# Antibody variants against a bacterial cyclase

The target is a bacterial cyclase, or possibly one domain of it. Its binding site centres on a helix face that mixes alanines with longer polar side chains and is flanked by loops.

Target sequence: MFTLQIEHKIKDFALWKAAFDRDPVNRAASGVTAYRINQPVDDPHFVVVELDFEQREQAEALLANLQAKVWNSAEAAPALEGTPKTRILQGAA

Starting antibody Fv: VH: EVQLVQSGAEVKKPGASVKVSCKASGYTFTRLIIHWVRQAPGQGLEWIGGIIVMFGTTIYRRKFQGRVTMTADTSTSTVYMELSSLRSEDTAVYYCARDTPSFSLYWGQGTLVTVSS VL: DVQVTQSPSSLSASVGDRVTITCRSSQSLTDSSGNNYLSWYLHKPGKAPQLLIYEASNRASGVPDRFSGSGSGTDFTLTISSLQPEDFATYYCMQGWVVHYTFGQGTKVEIK

A model of the two together, with the target as the first chain:
């Protein structure tokens, strides 16, 4: 199992969630098997998203699509502030 | 208006490397996504890979992984594609192309690379 | 990977004919808002490819209105309503759904 972990600042959670729910990258067709959305307990202007995949290559491909299609566009990511921090994680246990 | 100007034609021997440049003008370089596509004689268009300049992310077609390197130089607004271990079947016209918000391509003029012994 | 397949591989037509080229994708190229990530290109020997149609149906700037695109999901069509001498070329579709872009194998349009 592989997980794409994404974290970044947001202007507003409801605005961010609306953009996320439009799903411009089609998470299911990209191989996302499950996802989680969390916020720091003390920061409502920050989001942590984790997306699970069976194959590492699927995680890498979705990350590139997010960078190209979503995060490179103010229209597609109206709530985004700053540059997302990302990691691709492998199940260790 | 967005312009992509590529470096000139190259003649190489098998086993050598080639580095083609693609200078971008008329827009914000860091927002660019540049793709490389080639066409060998008698063949169709073949996507090689791309670079997302803002993030420094490179994406290569699996066939080319290990032989291709794409880089960007923000100080000169230029993207490079380097292809190593050249073979005669790498003879082609190599295009750089700019991605758009509609996920379509505007193309540079092309660079002929000839690999012959 | 997302594959796209064109039909036919080549065709011969006369000036004034209506020409139809199809492109089929291995998976849907339509997002939840109805946007279609398919584009069409014209390519002549010695020249750079030229964008004709983006998002399946929108003509690029400067493209004559005899060129039109249609389709959604997995099936797309390029139509040239009245073929002109300058339209003798090879035509390609391209999927823009995933950043690992792929092209159809091309359709060569030859003028009789």
């Amino acid at each position: 199992m592989f997980t794409l972990q994404i974290e970044h600042k947001i202007k507003d959670f409801a605005l961010w969630k609306a953009a996320f729910d439009r799903d411009p990258v089609n998470r299911a067709a990209s191989g996302v098997t499950a996802y989680r959305i969390n916020q720091p307990v003390d920061d409502p202007h920050f989001v942590v998203v984790e997306l699970d995949f069976e194959q590492r290559e699927q995680a890498e491909a979705l990350l590139a699509n997010l960078q190209a299609k979503v995060w490179n566009s103010a229209e597609a990511a109206p709530a985004l502030e700053g540059t997302p921090k990302t990691r691709i994680l492998q199940g260790a246990a | 208006e967005v312009q992509l100007v590529q470096s000139g034609a190259e003649v190489k021997k098998p086993g050598a490397s080639v580095k083609v440049s693609c200078k971008a003008s008329g827009y914000t370089f860091t927002r660019l996504i540049i793709h490389w596509v080639r066409q060998a004689p008698g063949q169709g268009l073949e996507w090689i890979g791309g670079i997302i300049v803002m993030f420094g992310t490179t994406i290569y077609r699996r066939k080319f992984q290990g032989r291709v390197t794409m880089t960007a130089d923000t100080s000169t607004s230029t993207v490079y594609m380097e292809l190593s271990s050249l073979r005669s079947e790498d003879t082609a016209v190599y295009y750089c192309a700019r991605d758009t918000p509609s996920f379509s391509l505007y193309w540079g003029q092309g660079t002929l690379v000839t690999v012959s012994s | 990977d997302v594959q796209v397949t064109q039909s036919p591989s080549s065709l011969s037509a006369s000036v004034g004919d209506r020409v139809t080229i199809t492109c089929r994708s291995s998976q849907s190229l339509t997002d939840s808002s109805g946007n279609n990530y398919l584009s069409w290109y014209l390519h002549k020997p010695g020249k750079a490819p030229q964008l004709l149609i983006y998002e399946a149906s929108n003509r690029a700037s400067g493209v004559p209105d005899r060129f039109s695109g249609s389709g959604s999901g997995t099936d797309f069509t390029l139509t040239i309503s009245s073929l002109q001498p300058e339209d003798f070329a090879t035509y390609y579709c391209m999927q823009g759904w995933v950043v690992h872009y792929t092209f159809g194998q091309g359709t060569k349009v030859e003028i009789k």

Numbering runs sequentially along each chain, and residues labelled neither heavy nor light belong to the target. Both antibody chains meet the helix between Ala61 and Lys69, with heavy reaching toward Trp71 and Thr83, and light toward Arg22 and Asn26. Every structure and binding effect here is computed, not measured. Each candidate modifies the working design, the best so far.

## The helix face around Gln67 and Lys69

Heavy Thr57Asp with light Val98Pro is expected to reduce affinity greatly. Heavy Thr57 hydrogen-bonds to Gln67 and rests against it, while light Val98 only grazes Asn65 and Lys69. The candidate has no reliable pose, but aspartate may disturb the Gln67 contact, and proline may distort CDR-L3.

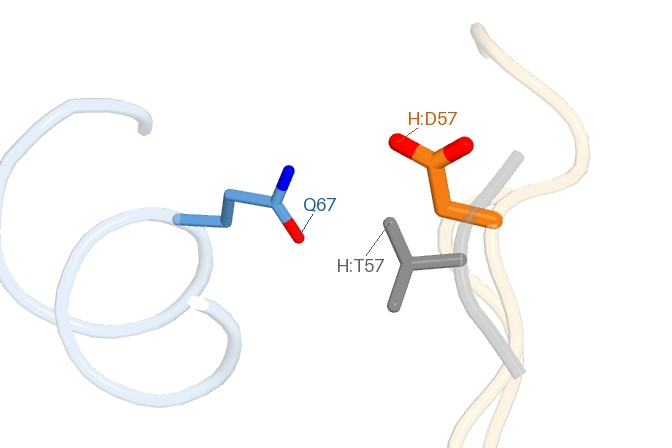
Heavy Thr57Asp is overlaid on the earlier pose near Gln67, with the old side chain gray, the new one orange and target residues blue. Dashes in these pictures mark polar contacts in a single prediction; the description keeps to bonds found in a majority of the models.

With heavy Phe55Ile, light Ser32Tyr and light Val98Tyr, predicted binding is much weaker. Heavy Phe55 lies against Gln67, Trp71 and Thr83, and light Ser32 hydrogen-bonds to the Arg22 backbone. The new contacts are uncertain; isoleucine may cover less surface, or the tyrosines may crowd the interface.

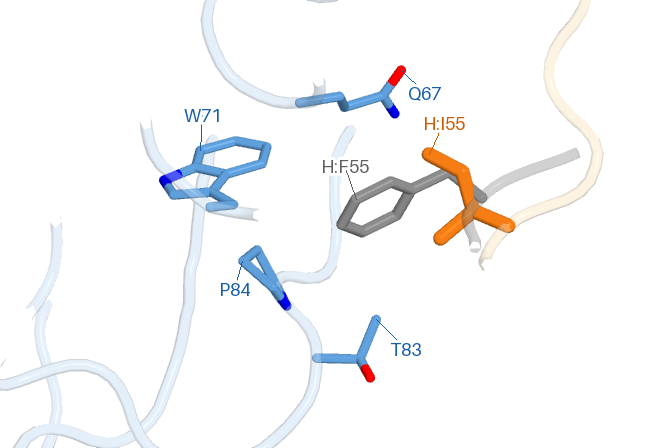
Heavy Phe55Ile is overlaid on the earlier pose beside Gln67, Trp71, Thr83 and Pro84.

Heavy Phe103Trp, light Gln27Ile and light Tyr37Asn leave predicted affinity about the same and are not kept. Either ring at heavy 103 leans on Lys69, light 27 still skims Ala29, and light 37 loses its faint touch on Lys69. Light Trp97 gains Val25, perhaps offsetting lost packing of heavy Phe55 on Thr83 and light Val99 on Ala64.

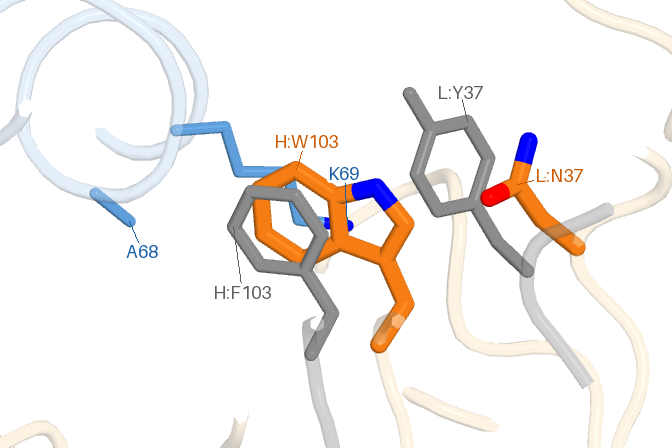
Heavy Phe103Trp and light Tyr37Asn appear with Ala68 and Lys69.

Heavy Phe55Pro, light Ser32Gly and light Gly96Leu come out far behind in the prediction. They remove the ring beside Trp71 and the hydroxyl near Arg22, and add bulk where the light Gly96 backbone bonds to Lys69. Any of these could matter, and no dependable pose separates them.

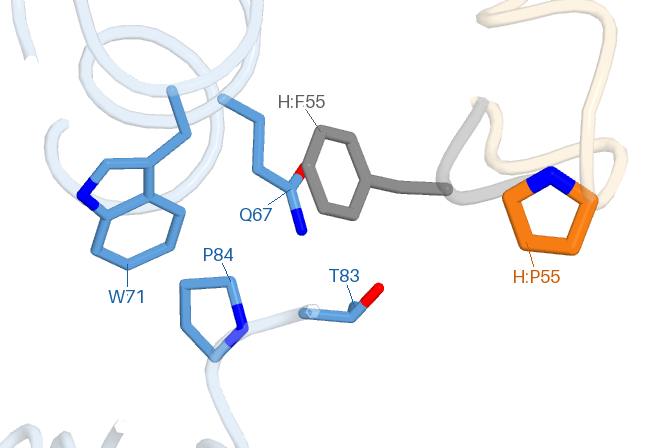
Heavy Phe55Pro is laid onto the earlier pose near Gln67, Trp71 and Thr83.

Heavy Arg31Lys plus heavy Ile52Val is expected to hurt. The arginine hydrogen-bonds with Asn72, and the isoleucine covers Ala64, Gln67 and Ala68. The candidate cannot be placed confidently, but even conservative changes may cost reach and packing here.

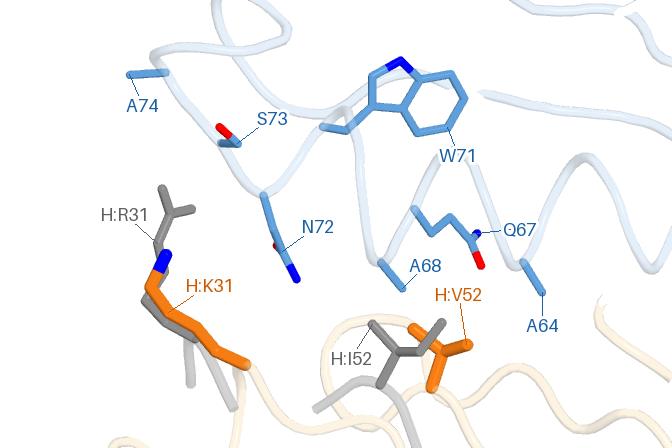
Heavy Ile52Val and heavy Arg31Lys appear with Ala64, Gln67, Ala68 and Asn72.

For heavy Ile52Arg, heavy Phe55Tyr and light Val99Leu, predicted affinity is lower. Light Val99 sits against Ala64 and Asn65 and bonds to Asn65 through its backbone. The new arrangement is unresolved, though leucine may fit poorly there, and arginine brings charge to a patch of alanine methyl groups.

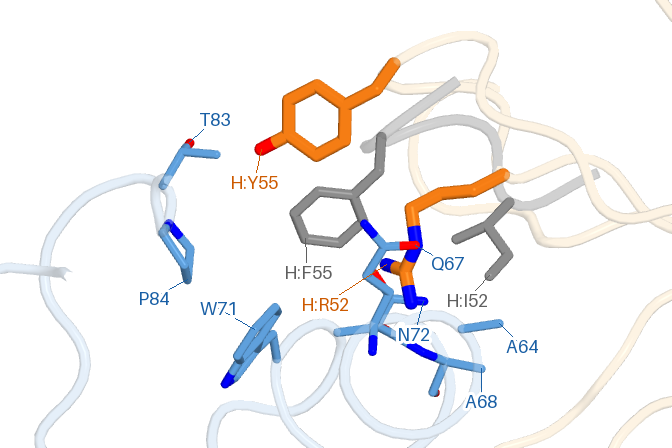
Heavy Phe55Tyr and heavy Ile52Arg are overlaid on the earlier pose near Ala64, Gln67, Ala68 and Trp71.

Heavy Phe55Asp, heavy Phe103Glu and light Val99Leu give weaker predicted binding. Acids replace the rings that contact Trp71 and Lys69. Glutamate could in principle pair with Lys69, but no trustworthy pose supports that, and lost nonpolar packing may matter more.

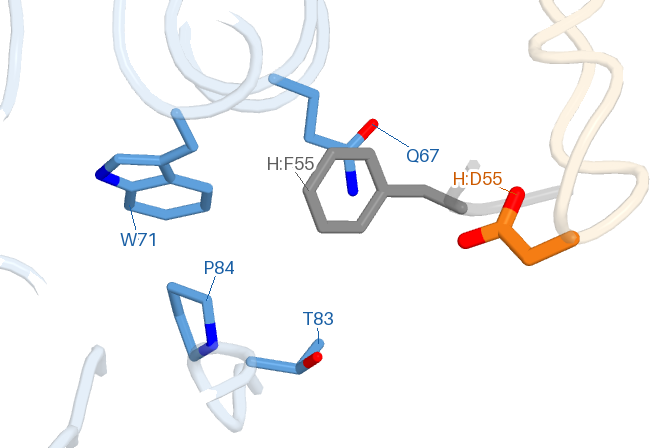
Heavy Phe55Asp is set on the earlier pose beside Gln67, Trp71 and Thr83.

Together, heavy Ile33Val, heavy Phe55Gln and heavy Thr57His are expected to hurt badly. The original residues contact Ala68, Trp71 and Gln67, respectively. The changes plausibly loosen this continuous patch, although the modelled placement is too uncertain to show how.

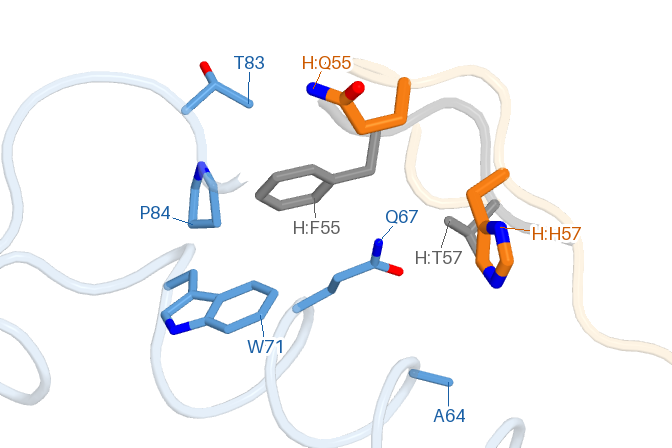
Heavy Phe55Gln and heavy Thr57His are overlaid on the earlier pose near Ala64, Gln67, Trp71 and Thr83.

## The light-chain loops beside Lys69

Light Asp31Thr with light Tyr37Leu is expected to enhance affinity, and this becomes the working design. Light 31 has no steady target contact before or after, and light 37 still only brushes Lys69. Light Ser32 gains a hydrogen bond to the Asp23 backbone, while light Trp97 loses its backbone bond to Lys69. These contacts do not clearly explain the gain.

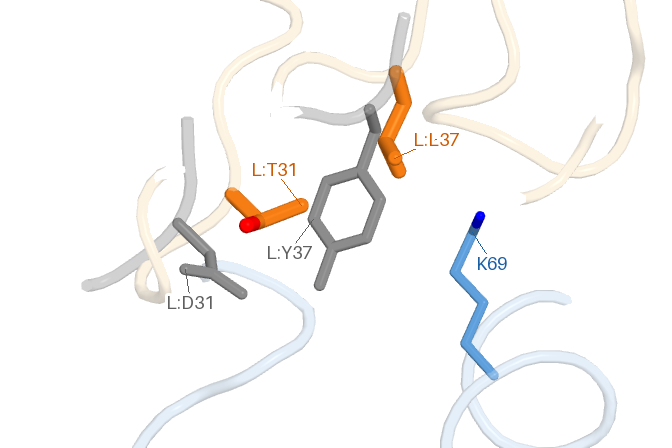
Light Tyr37Leu and light Asp31Thr appear with Lys69.

Light Gly96Ser alone comes out ahead in the prediction and is carried forward. Its backbone bond to Lys69 persists, light Trp97 regains its own, and light Val99 settles against Asn65. Packing of light Trp97 on Asn26 and light His100 on Ala61 is lost. Serine is less flexible than glycine and may steady the loop in a shape suited to backbone bonding.

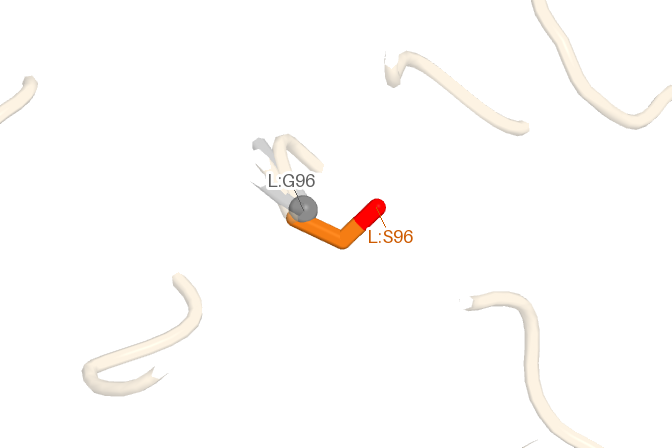
Light Gly96Ser is shown with no target residue close enough to draw.

## The flanking loops and the helix between them

With heavy Phe55Arg, light Thr30Phe and light Thr31Gly, predicted binding is stronger, and all three enter the working design. Heavy Arg55 trades ring packing for hydrogen bonds to Thr83 and the backbones of Trp71 and Gly82. Light 30 and 31 lose marginal contacts, but light Ser32 now rests on Pro24 and bonds to its backbone, and light Val99 reaches Ala68. Hydrogen bonds from heavy Arg31 to Asn72 and heavy Thr57 to Gln67 disappear. Arginine's long, donor-rich side chain suits exposed backbone carbonyls, though the light changes may share the credit.

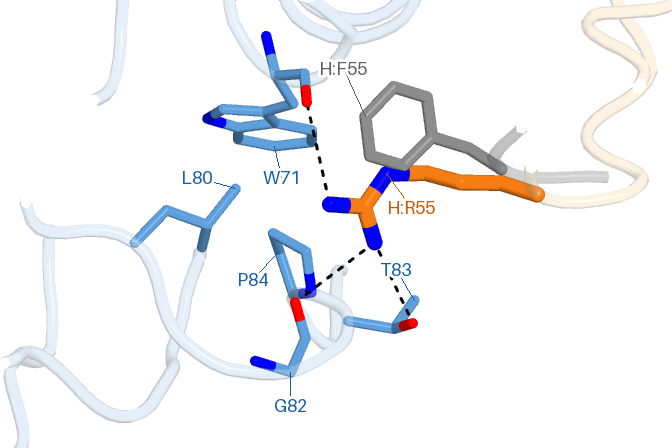
Heavy Phe55Arg appears with Trp71, Leu80, Gly82 and Thr83, the old binder laid onto the new pose.

Heavy Ile59Asn and light His100Arg are expected to reduce affinity sharply. Isoleucine's packing on Ala64 dwindles to a graze, and light 100 loses its faint contacts with Glu60, Ala61 and Ala64. Heavy Thr57 also stops packing on Gln67, as does light Val99 on Ala68, suggesting a looser fit along the helix.

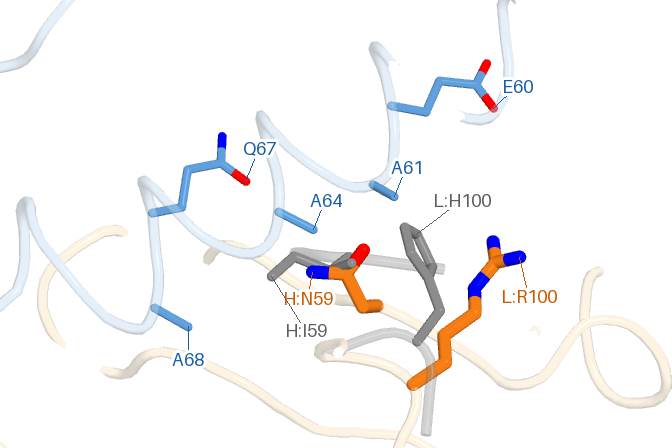
Heavy Ile59Asn and light His100Arg appear with Glu60, Ala61, Ala64, Gln67 and Ala68.

For heavy Arg55Phe with light Val99Arg, predicted affinity is far lower. Phenylalanine cannot supply the side-chain hydrogen bonds of heavy Arg55, and a long, charged residue replaces the valine against Ala64 and Ala68. Crowding at the helix is plausible, but no convincing pose emerges.

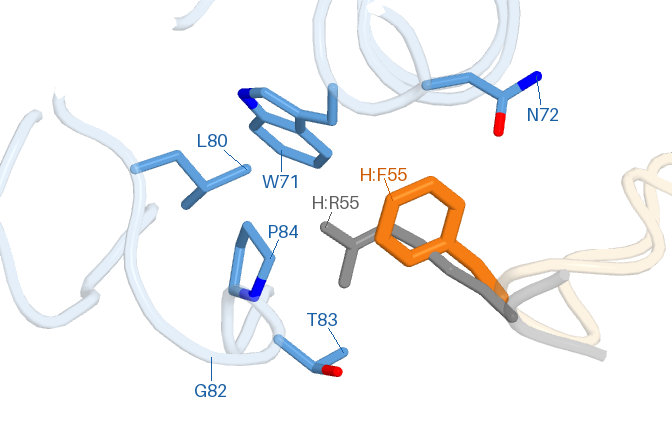
Heavy Arg55Phe is overlaid on the earlier pose near Trp71, Gly82 and Thr83.

Heavy Met54Asp, light Ser96Thr and light Val98Ala come out roughly level in the prediction, so the working design stands. Threonine keeps the backbone bond to Lys69, while heavy 54 and light 98 remain peripheral, which may explain the tolerance. Heavy Arg31 recovers a backbone bond to Asn72 without evident net benefit.

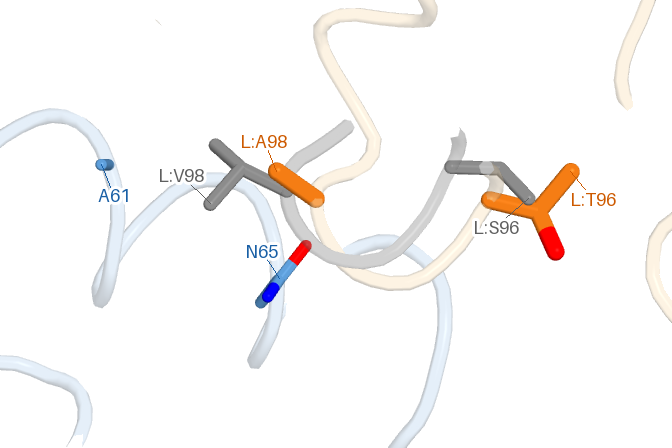
Light Val98Ala and light Ser96Thr appear with Ala61 and Asn65.

Heavy Ile59Thr, light Ser32Leu and light Trp97Asn make predicted binding much weaker. Light Asn97 keeps the backbone bonds to Asn65 and Lys69 but lacks tryptophan's packing on Ala29. Light Leu32 contacts Pro24 and Lys69 without serine's hydrogen bond, heavy Thr59 scarcely reaches Ala64, and light Val99 loses Ala68. The CDR-L3 backbone bonds alone seem insufficient.

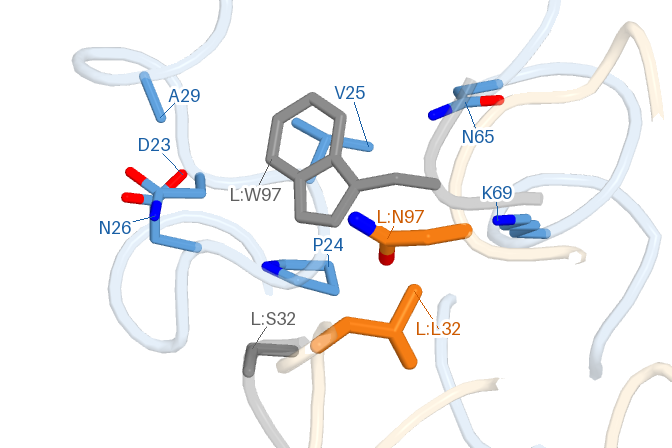
Light Trp97Asn and light Ser32Leu appear with Pro24, Asn26, Ala29, Asn65 and Lys69.

Heavy Thr57His, light Ser96Glu and light Val99His are expected to hurt severely. Each enlarges a compact residue at the helix: heavy 57 by Gln67, light 96 by Lys69, and light 99 by Ala64 and Ala68. Without a reliable structure, lack of room remains an inference.

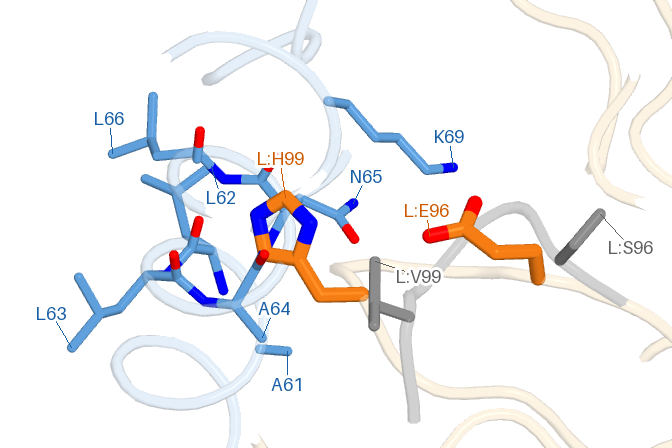
Light Val99His and light Ser96Glu are overlaid on the earlier pose near Ala61, Ala64, Asn65 and Lys69.

Heavy Arg55Phe paired with light Trp97Tyr comes out far behind in the prediction. Phenylalanine returns to Gln67, Trp71 and Thr83, giving up arginine's hydrogen bonds. Tyrosine bonds to Asn26 and keeps the backbone bond to Lys69, but loses Ala29 packing and the Asn65 bond; light Val99 also loses Ala68. Restored bonds from heavy Arg31 to Asn72, heavy Thr57 to Gln67 and light Ser32 to Asp23 apparently do not compensate.

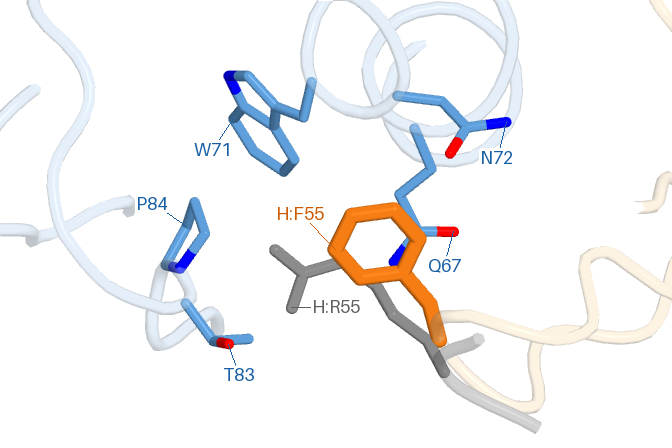
Heavy Arg55Phe appears with Gln67, Trp71 and Thr83, the old binder laid onto the new pose.

## The whole interface

The best design of the series carries heavy Phe55Arg and light Thr30Phe, Asp31Gly, Tyr37Leu and Gly96Ser. Its predicted affinity is far higher than the start's, and its interface is modelled with moderate confidence.

Final sequence: VH: EVQLVQSGAEVKKPGASVKVSCKASGYTFTRLIIHWVRQAPGQGLEWIGGIIVMRGTTIYRRKFQGRVTMTADTSTSTVYMELSSLRSEDTAVYYCARDTPSFSLYWGQGTLVTVSS VL: DVQVTQSPSSLSASVGDRVTITCRSSQSLFGSSGNNLLSWYLHKPGKAPQLLIYEASNRASGVPDRFSGSGSGTDFTLTISSLQPEDFATYYCMQSWVVHYTFGQGTKVEIK

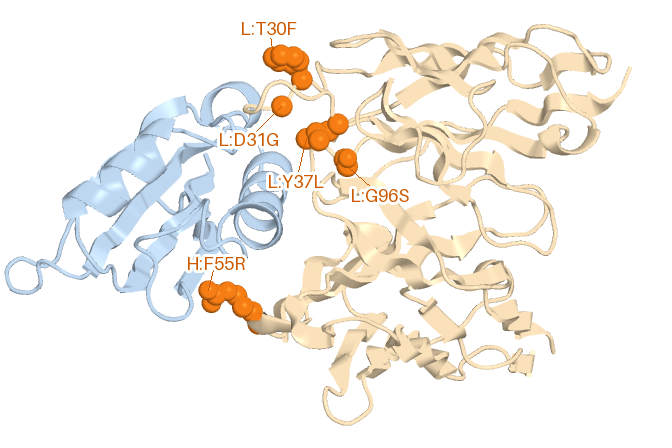
The final complex shows the target in pale blue and the binder in pale orange, with side chains that differ from the start as orange spheres.

The predictions favor nonpolar cover for Ala64 and Ala68, supplied by heavy Ile33, Ile52 and Ile59 and light Val99. Beside these, compact heavy Thr57 meets Gln67, and an aromatic ring at heavy 103 meets Lys69. Heavy Arg62 adds a salt bridge to Glu60, though no candidate tests it.

CDR-L3 appears to need its backbone presented to Asn65 and Lys69, with a small residue at light 96. Serine there is the only change with an isolated predicted benefit. At the flanks, the favored combination has heavy Arg55 bonding to Trp71, Gly82 and Thr83, light Ser32 at Pro24, and light Trp97 against Ala29.

The predictions argue against bulk at light 32, 96 or 99, shorter or polar replacements for the heavy isoleucines, and smaller side chains at light 97, although each of these warnings rests on changes made in combination.